# Mutating a minibinder against a Streptomyces DUF6197 protein

The target is a DUF6197 family protein from Streptomyces: MTTRLDEAAVAYEVNTAHIPTEPVNLSDLITGPLDTGPAPMPDLYPTPVAALLQRAHHQLLTGGWCKDALVDEDGARCMLGAIRAETRGDSGLEAAAAAVLLDAVRRRFGDHIESVPSFNDAHGSGRVPTRMVEQAAQLADTRGL

The starting minibinder: SEDEAWDKFKKEVMKAIDAADEKEFKKVIKKYKKIDEKAGGKYGLTEFFSEFKRMLKWRLKQQ

Nothing here is measured: every structure and every effect on binding is a model's prediction.

## D3N and E47H

Introduced into this binder, D3N and E47H are a predicted setback for binding. N3, in helix 1, keeps the hydrogen bond to target S125 but loses touch with G124. In helix 3, H47 trades a salt bridge with target R131 for a hydrogen bond. Both mutations remove a negative charge, which may matter near the target's arginines.

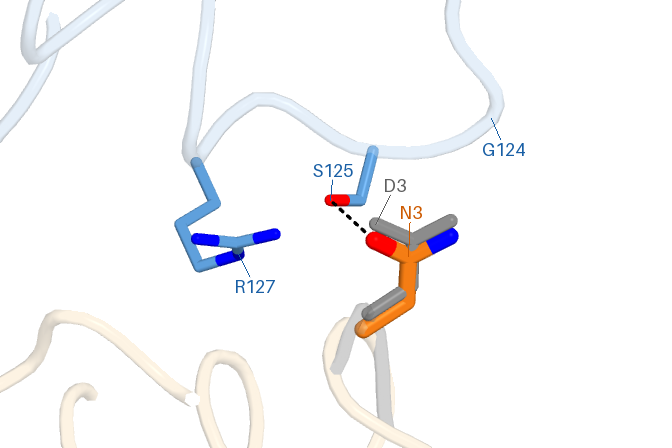
D3N near target G124, S125 and R127, with the old side chain gray, the new one orange and target residues blue. Here and below, any dashes link polar atoms that lie close in one sampled model; the discussion ignores those that don't recur across predictions.

## D3N and F48L

Swapped into the parent sequence, D3N and F48L sharply impair predicted binding, and no reliable pose emerges. The parent's F48 rests against target L61, T130 and R131. The previous mutant keeps its pose with D3N, so suspicion falls on the leucine or the combination.

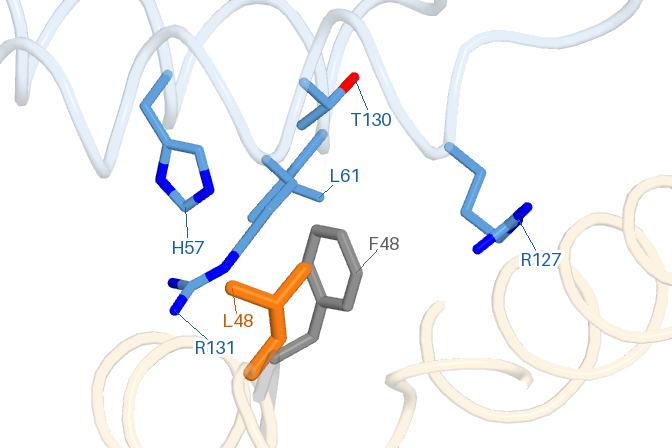
F48L laid onto the parent's pose, with target H57, L61, R127, T130 and R131.

## Y43A and E51Y

The Y43A/E51Y mutant should bind far less tightly than the parent sequence. The binder's loop still hydrogen-bonds to target R127 through the backbone at position 43. Y51 keeps the glutamate's contacts with target Q54, H57, H58 and L61, and adds M41. These contacts do not explain the drop.

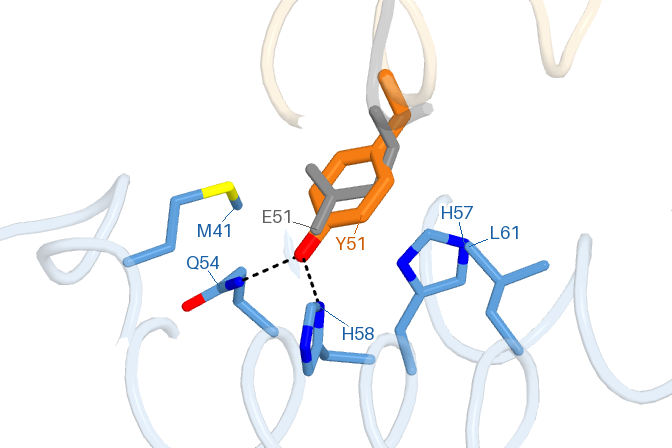
E51Y among target M41, Q54, H57, H58 and L61.

## E47D and M55I

In the model, E47D and M55I seem to help. The shorter D47 preserves the salt bridge to target R131. I55, in helix 3, stays against target M41 and H58 but lets go of T62. A stiffer, branched side chain may suit this patch, though neither mutation is tested alone. This mutant becomes the parent sequence.

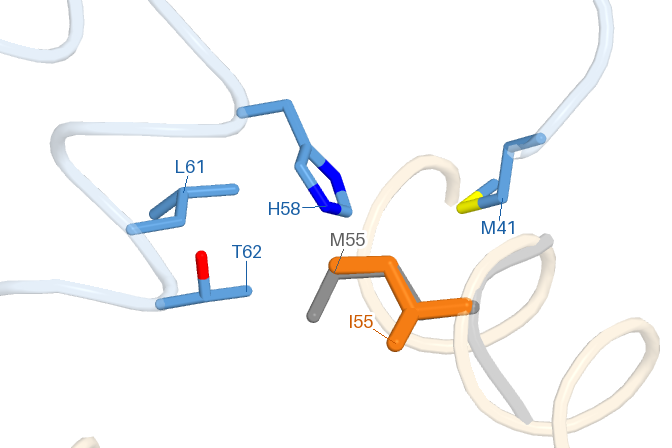
M55I beside target M41, H58, L61 and T62.

## D47P and K53G

With D47P and K53G, predicted engagement with the target likely remains steady. P47 touches target R131 without a salt bridge, and position 53 makes no lasting contact before or after. The bridge therefore looks dispensable, although a new hydrogen bond from binder E51 to target H57 may compensate. The parent stays.

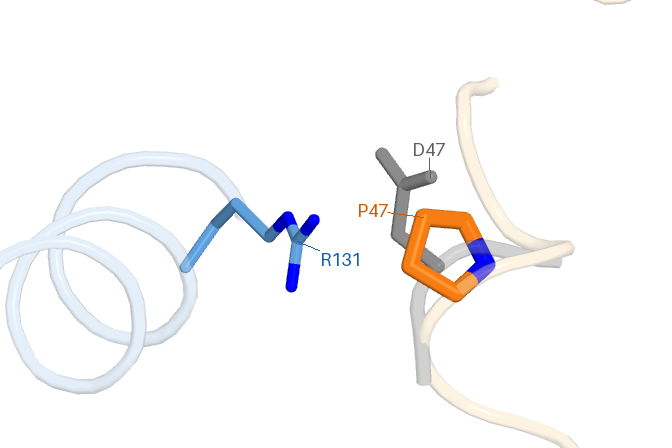
D47P next to target R131.

## K10N and R54K

Introduced together, K10N and R54K are a large predicted setback. N10, in helix 1, keeps the hydrogen bond to target L61's backbone but no longer nestles against that residue. Binder R54 lies along target M41 and L44 and hydrogen-bonds to the P42 backbone, whereas lysine only grazes M41. Positive charge alone apparently cannot replace arginine's reach and flat, hydrogen-bonding tip.

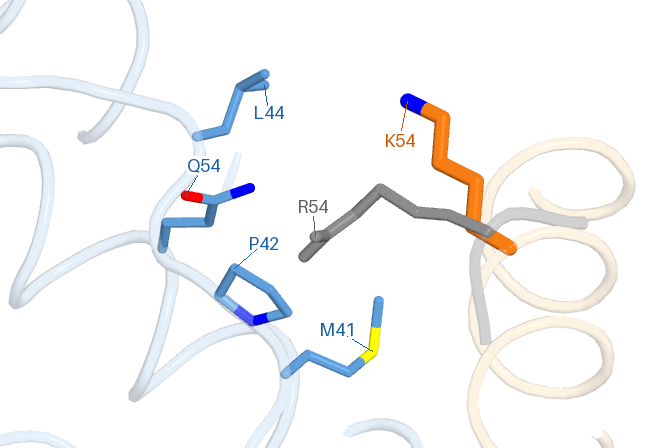
R54K with target M41, P42, L44 and Q54.

## I55V and Q62R

Swapped into the parent sequence, I55V and Q62R greatly impair modelled binding. V55 still meets target M41 and H58 and adds T62, while R62, at the end of helix 3, turns a glancing contact with target P38 into a closer one. Binder W6 and E51 both lose target L61, but the cause of so large a drop is unclear.

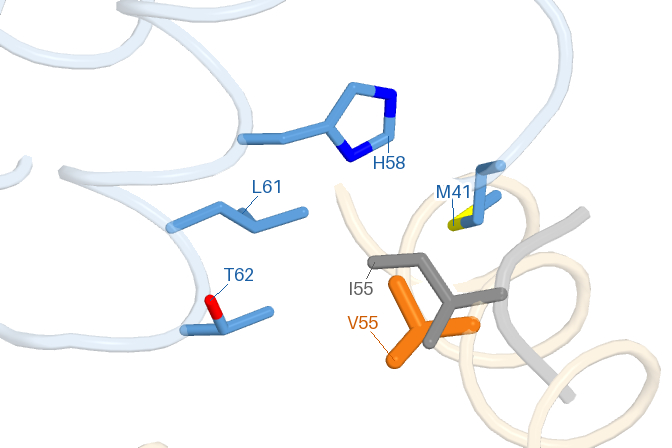
I55V beside target M41, H58, L61 and T62.

## E2D and W58L

The E2D/W58L mutant should bind much less tightly than its parent. Binder W58 covers the target loop from A39 to P42 and donates a hydrogen bond to the A39 backbone. Leucine, smaller and lacking the ring NH, makes no lasting contact, and the pose shifts. D2 gains a salt bridge to target R127, so the missing tryptophan is the likelier cause.

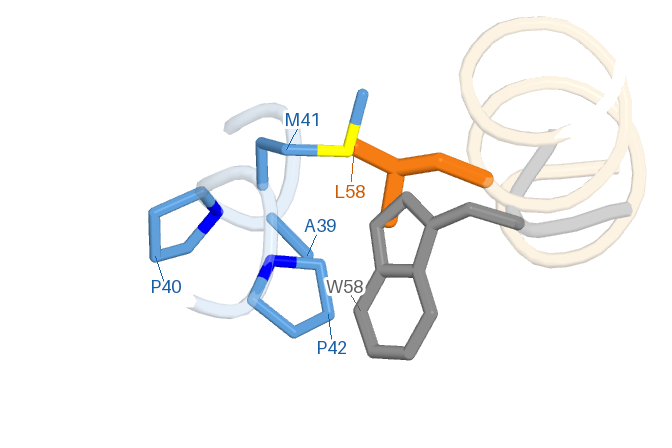
W58L at target A39, P40, M41 and P42.

## I55W and W58Y

I55W and W58Y seem to hurt predicted binding badly, leaving no dependable pose. Tryptophan may be too bulky for the spot isoleucine fills by target M41 and H58. Tyrosine is aromatic, but probably cannot match W58's broad face and hydrogen-bond geometry.

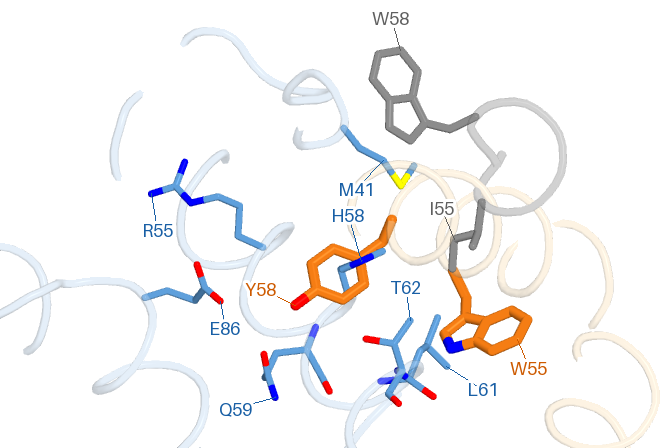
W58Y and I55W laid onto the parent's pose, with target M41, R55, H58, Q59, L61, T62 and E86.

## E51Y and I55K

With E51Y and I55K, predicted engagement likely fades severely, and the model cannot place the binder with confidence. The parent's E51 leans on target H57 and L61, and its I55 on M41 and H58. Lysine would bring a charge into that fairly nonpolar patch, while E51Y again appears in a poor mutant.

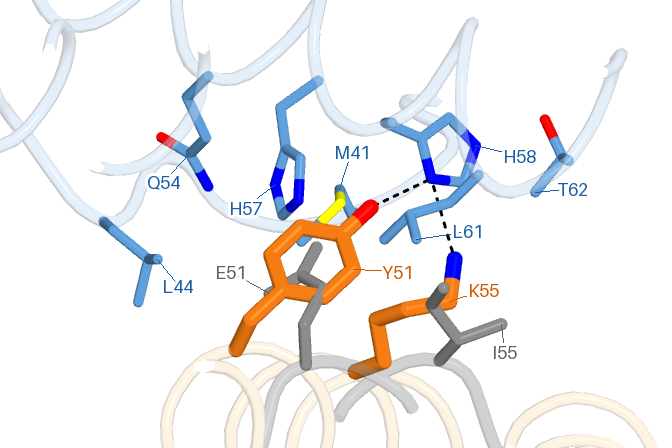
E51Y and I55K with target M41, L44, Q54, H57, H58, L61 and T62.

## D3E and W58N

Introduced into this binder, D3E and W58N are a major setback for predicted binding. E3 stays against target G124 and S125 but loses the hydrogen bond to S125. The small, polar N58 only brushes target P40 and M41. The pose shifts again, suggesting that tryptophan anchors this end of helix 3.

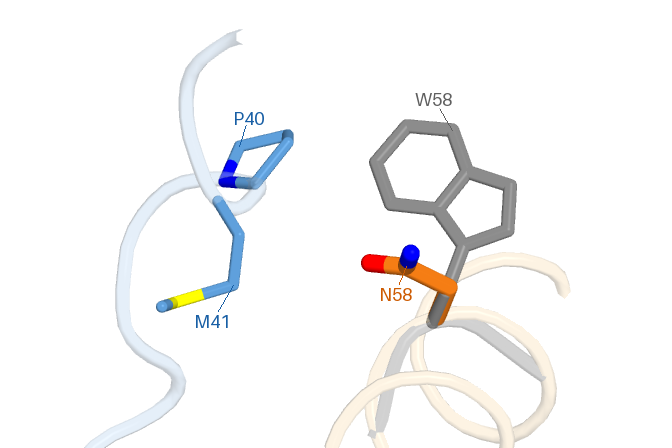
W58N near target P40 and M41, with the old binder laid onto the new pose.

## K10R and S50P

Swapped into the parent sequence, K10R and S50P boost predicted binding. R10 keeps the hydrogen bond to target L61's backbone, though not lysine's snug contact with that residue. Position 50, in helix 3, has no lasting target contact either way. Binder I55 now also reaches L61 and T62, but it does so in some poorer mutants too, so the contacts leave the gain unexplained. This mutant is the new parent sequence.

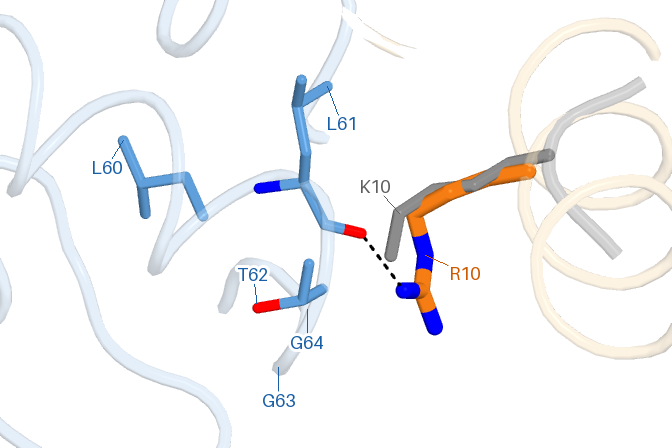
K10R beside target L60, L61, T62, G63 and G64.

## Y43K and E51I

The Y43K/E51I mutant should bind less tightly than the parent sequence. K43 loses the backbone hydrogen bond to target R127, perhaps because its positive charge is unwelcome beside an arginine. I51 keeps target L61 but gives up H57, whose polar ring may prefer glutamate.

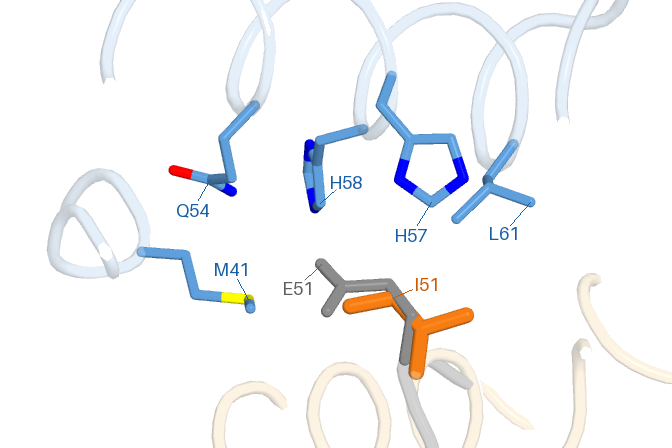
E51I among target M41, Q54, H57, H58 and L61.

## E2Q and F48S

E2Q and F48S seem to do essentially nothing to predicted binding, and the parent stays. Serine abandons the phenylalanine's contacts with target L61, R127, T130 and R131. Meanwhile, binder Q2 gains a hydrogen bond to R127, W6 reaches T130, and R10 bonds to the T62 backbone, possibly offsetting the loss. Lost bulk at position 48 thus cannot by itself explain the D3N/F48L result.

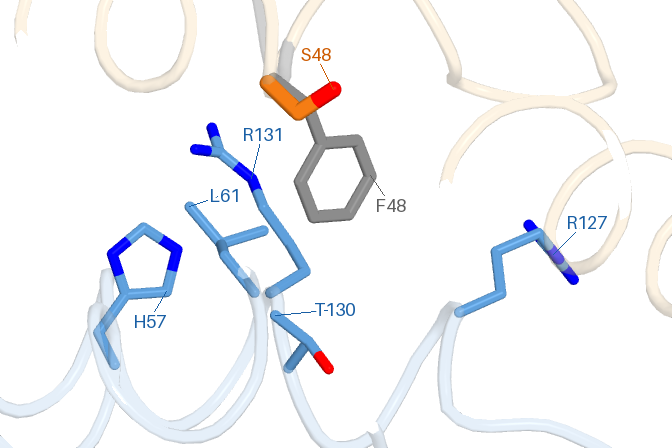
F48S with target H57, L61, R127, T130 and R131.

## D3L and R10T

With D3L and R10T, modelled engagement likely fades sharply. Leucine cannot hydrogen-bond to target S125 and only skims that loop. Threonine appears too short to reach the backbone of target L61. Helix 1 loses polar anchors at both sites, and binder W6 also slips off L61.

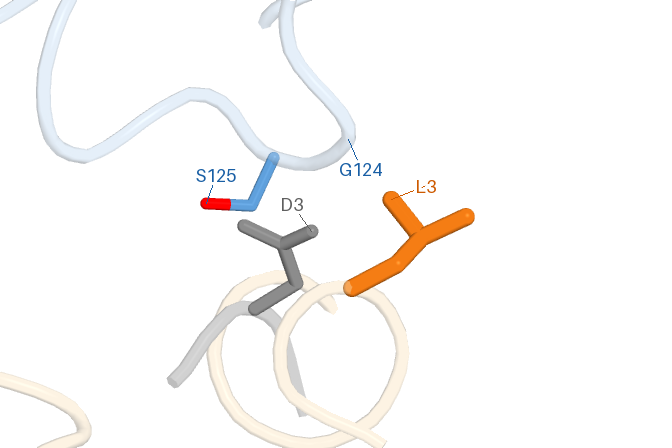
D3L next to target G124 and S125.

## D3E and R54S

Introduced into this binder, D3E and R54S are a predicted setback. The longer E3 again misses the hydrogen bond to target S125. S54 is too short to keep target L44 or the P42 backbone, and hardly meets M41. New hydrogen bonds from binder R10, D47 and E51 apparently do not make up the difference.

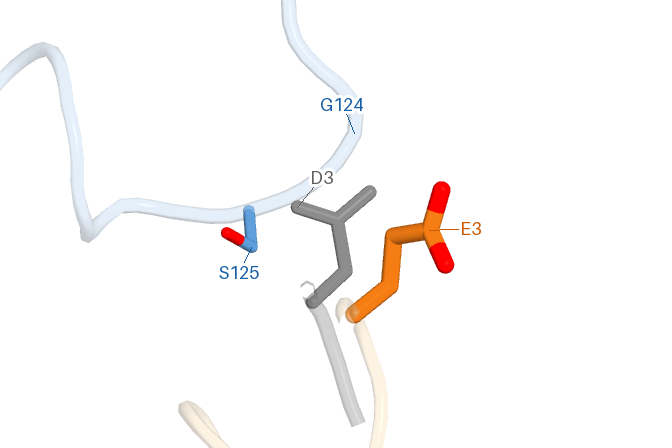
D3E next to target G124 and S125.

## What this target wants

The best design carries K10R, E47D, S50P and M55I, and is predicted to bind far better than the start, with a confidently modelled interface.

Its sequence: SEDEAWDKFRKEVMKAIDAADEKEFKKVIKKYKKIDEKAGGKYGLTDFFPEFKRILKWRLKQQ

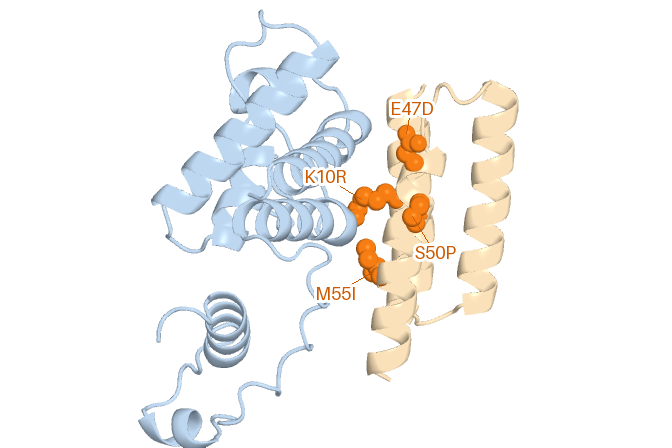
The final complex, with the target pale blue, the binder pale orange and side chains that differ from the start as orange spheres.

Every mutation comes paired with another, so each preference is an inference. The predictions most clearly favor binder W58 and R54 against the target stretch from A39 to L44, where both combine broad contact with hydrogen bonds to the backbone. Between them, position 55 favors a medium-sized hydrophobe, best seen with isoleucine, against target M41, H58, L61 and T62.

Target L61 is the hub, surrounded by binder W6, F48, E51, F52 and I55. The predictions favor glutamate at 51 and a long, basic side chain at 10 that reaches L61's backbone. Toward the target's other loop, they favor aspartate at 3 for S125, and tyrosine at 43, whose backbone bonds to R127. W6, M14 and F52 make contacts but are never varied. Positions 47 and 48 can be more forgiving, accepting proline and serine respectively in particular pairings.

The changes to avoid, going by the predictions, are replacing W58, R54 or D3, shortening position 10, putting tyrosine or isoleucine at 51, and putting valine, tryptophan or lysine at 55.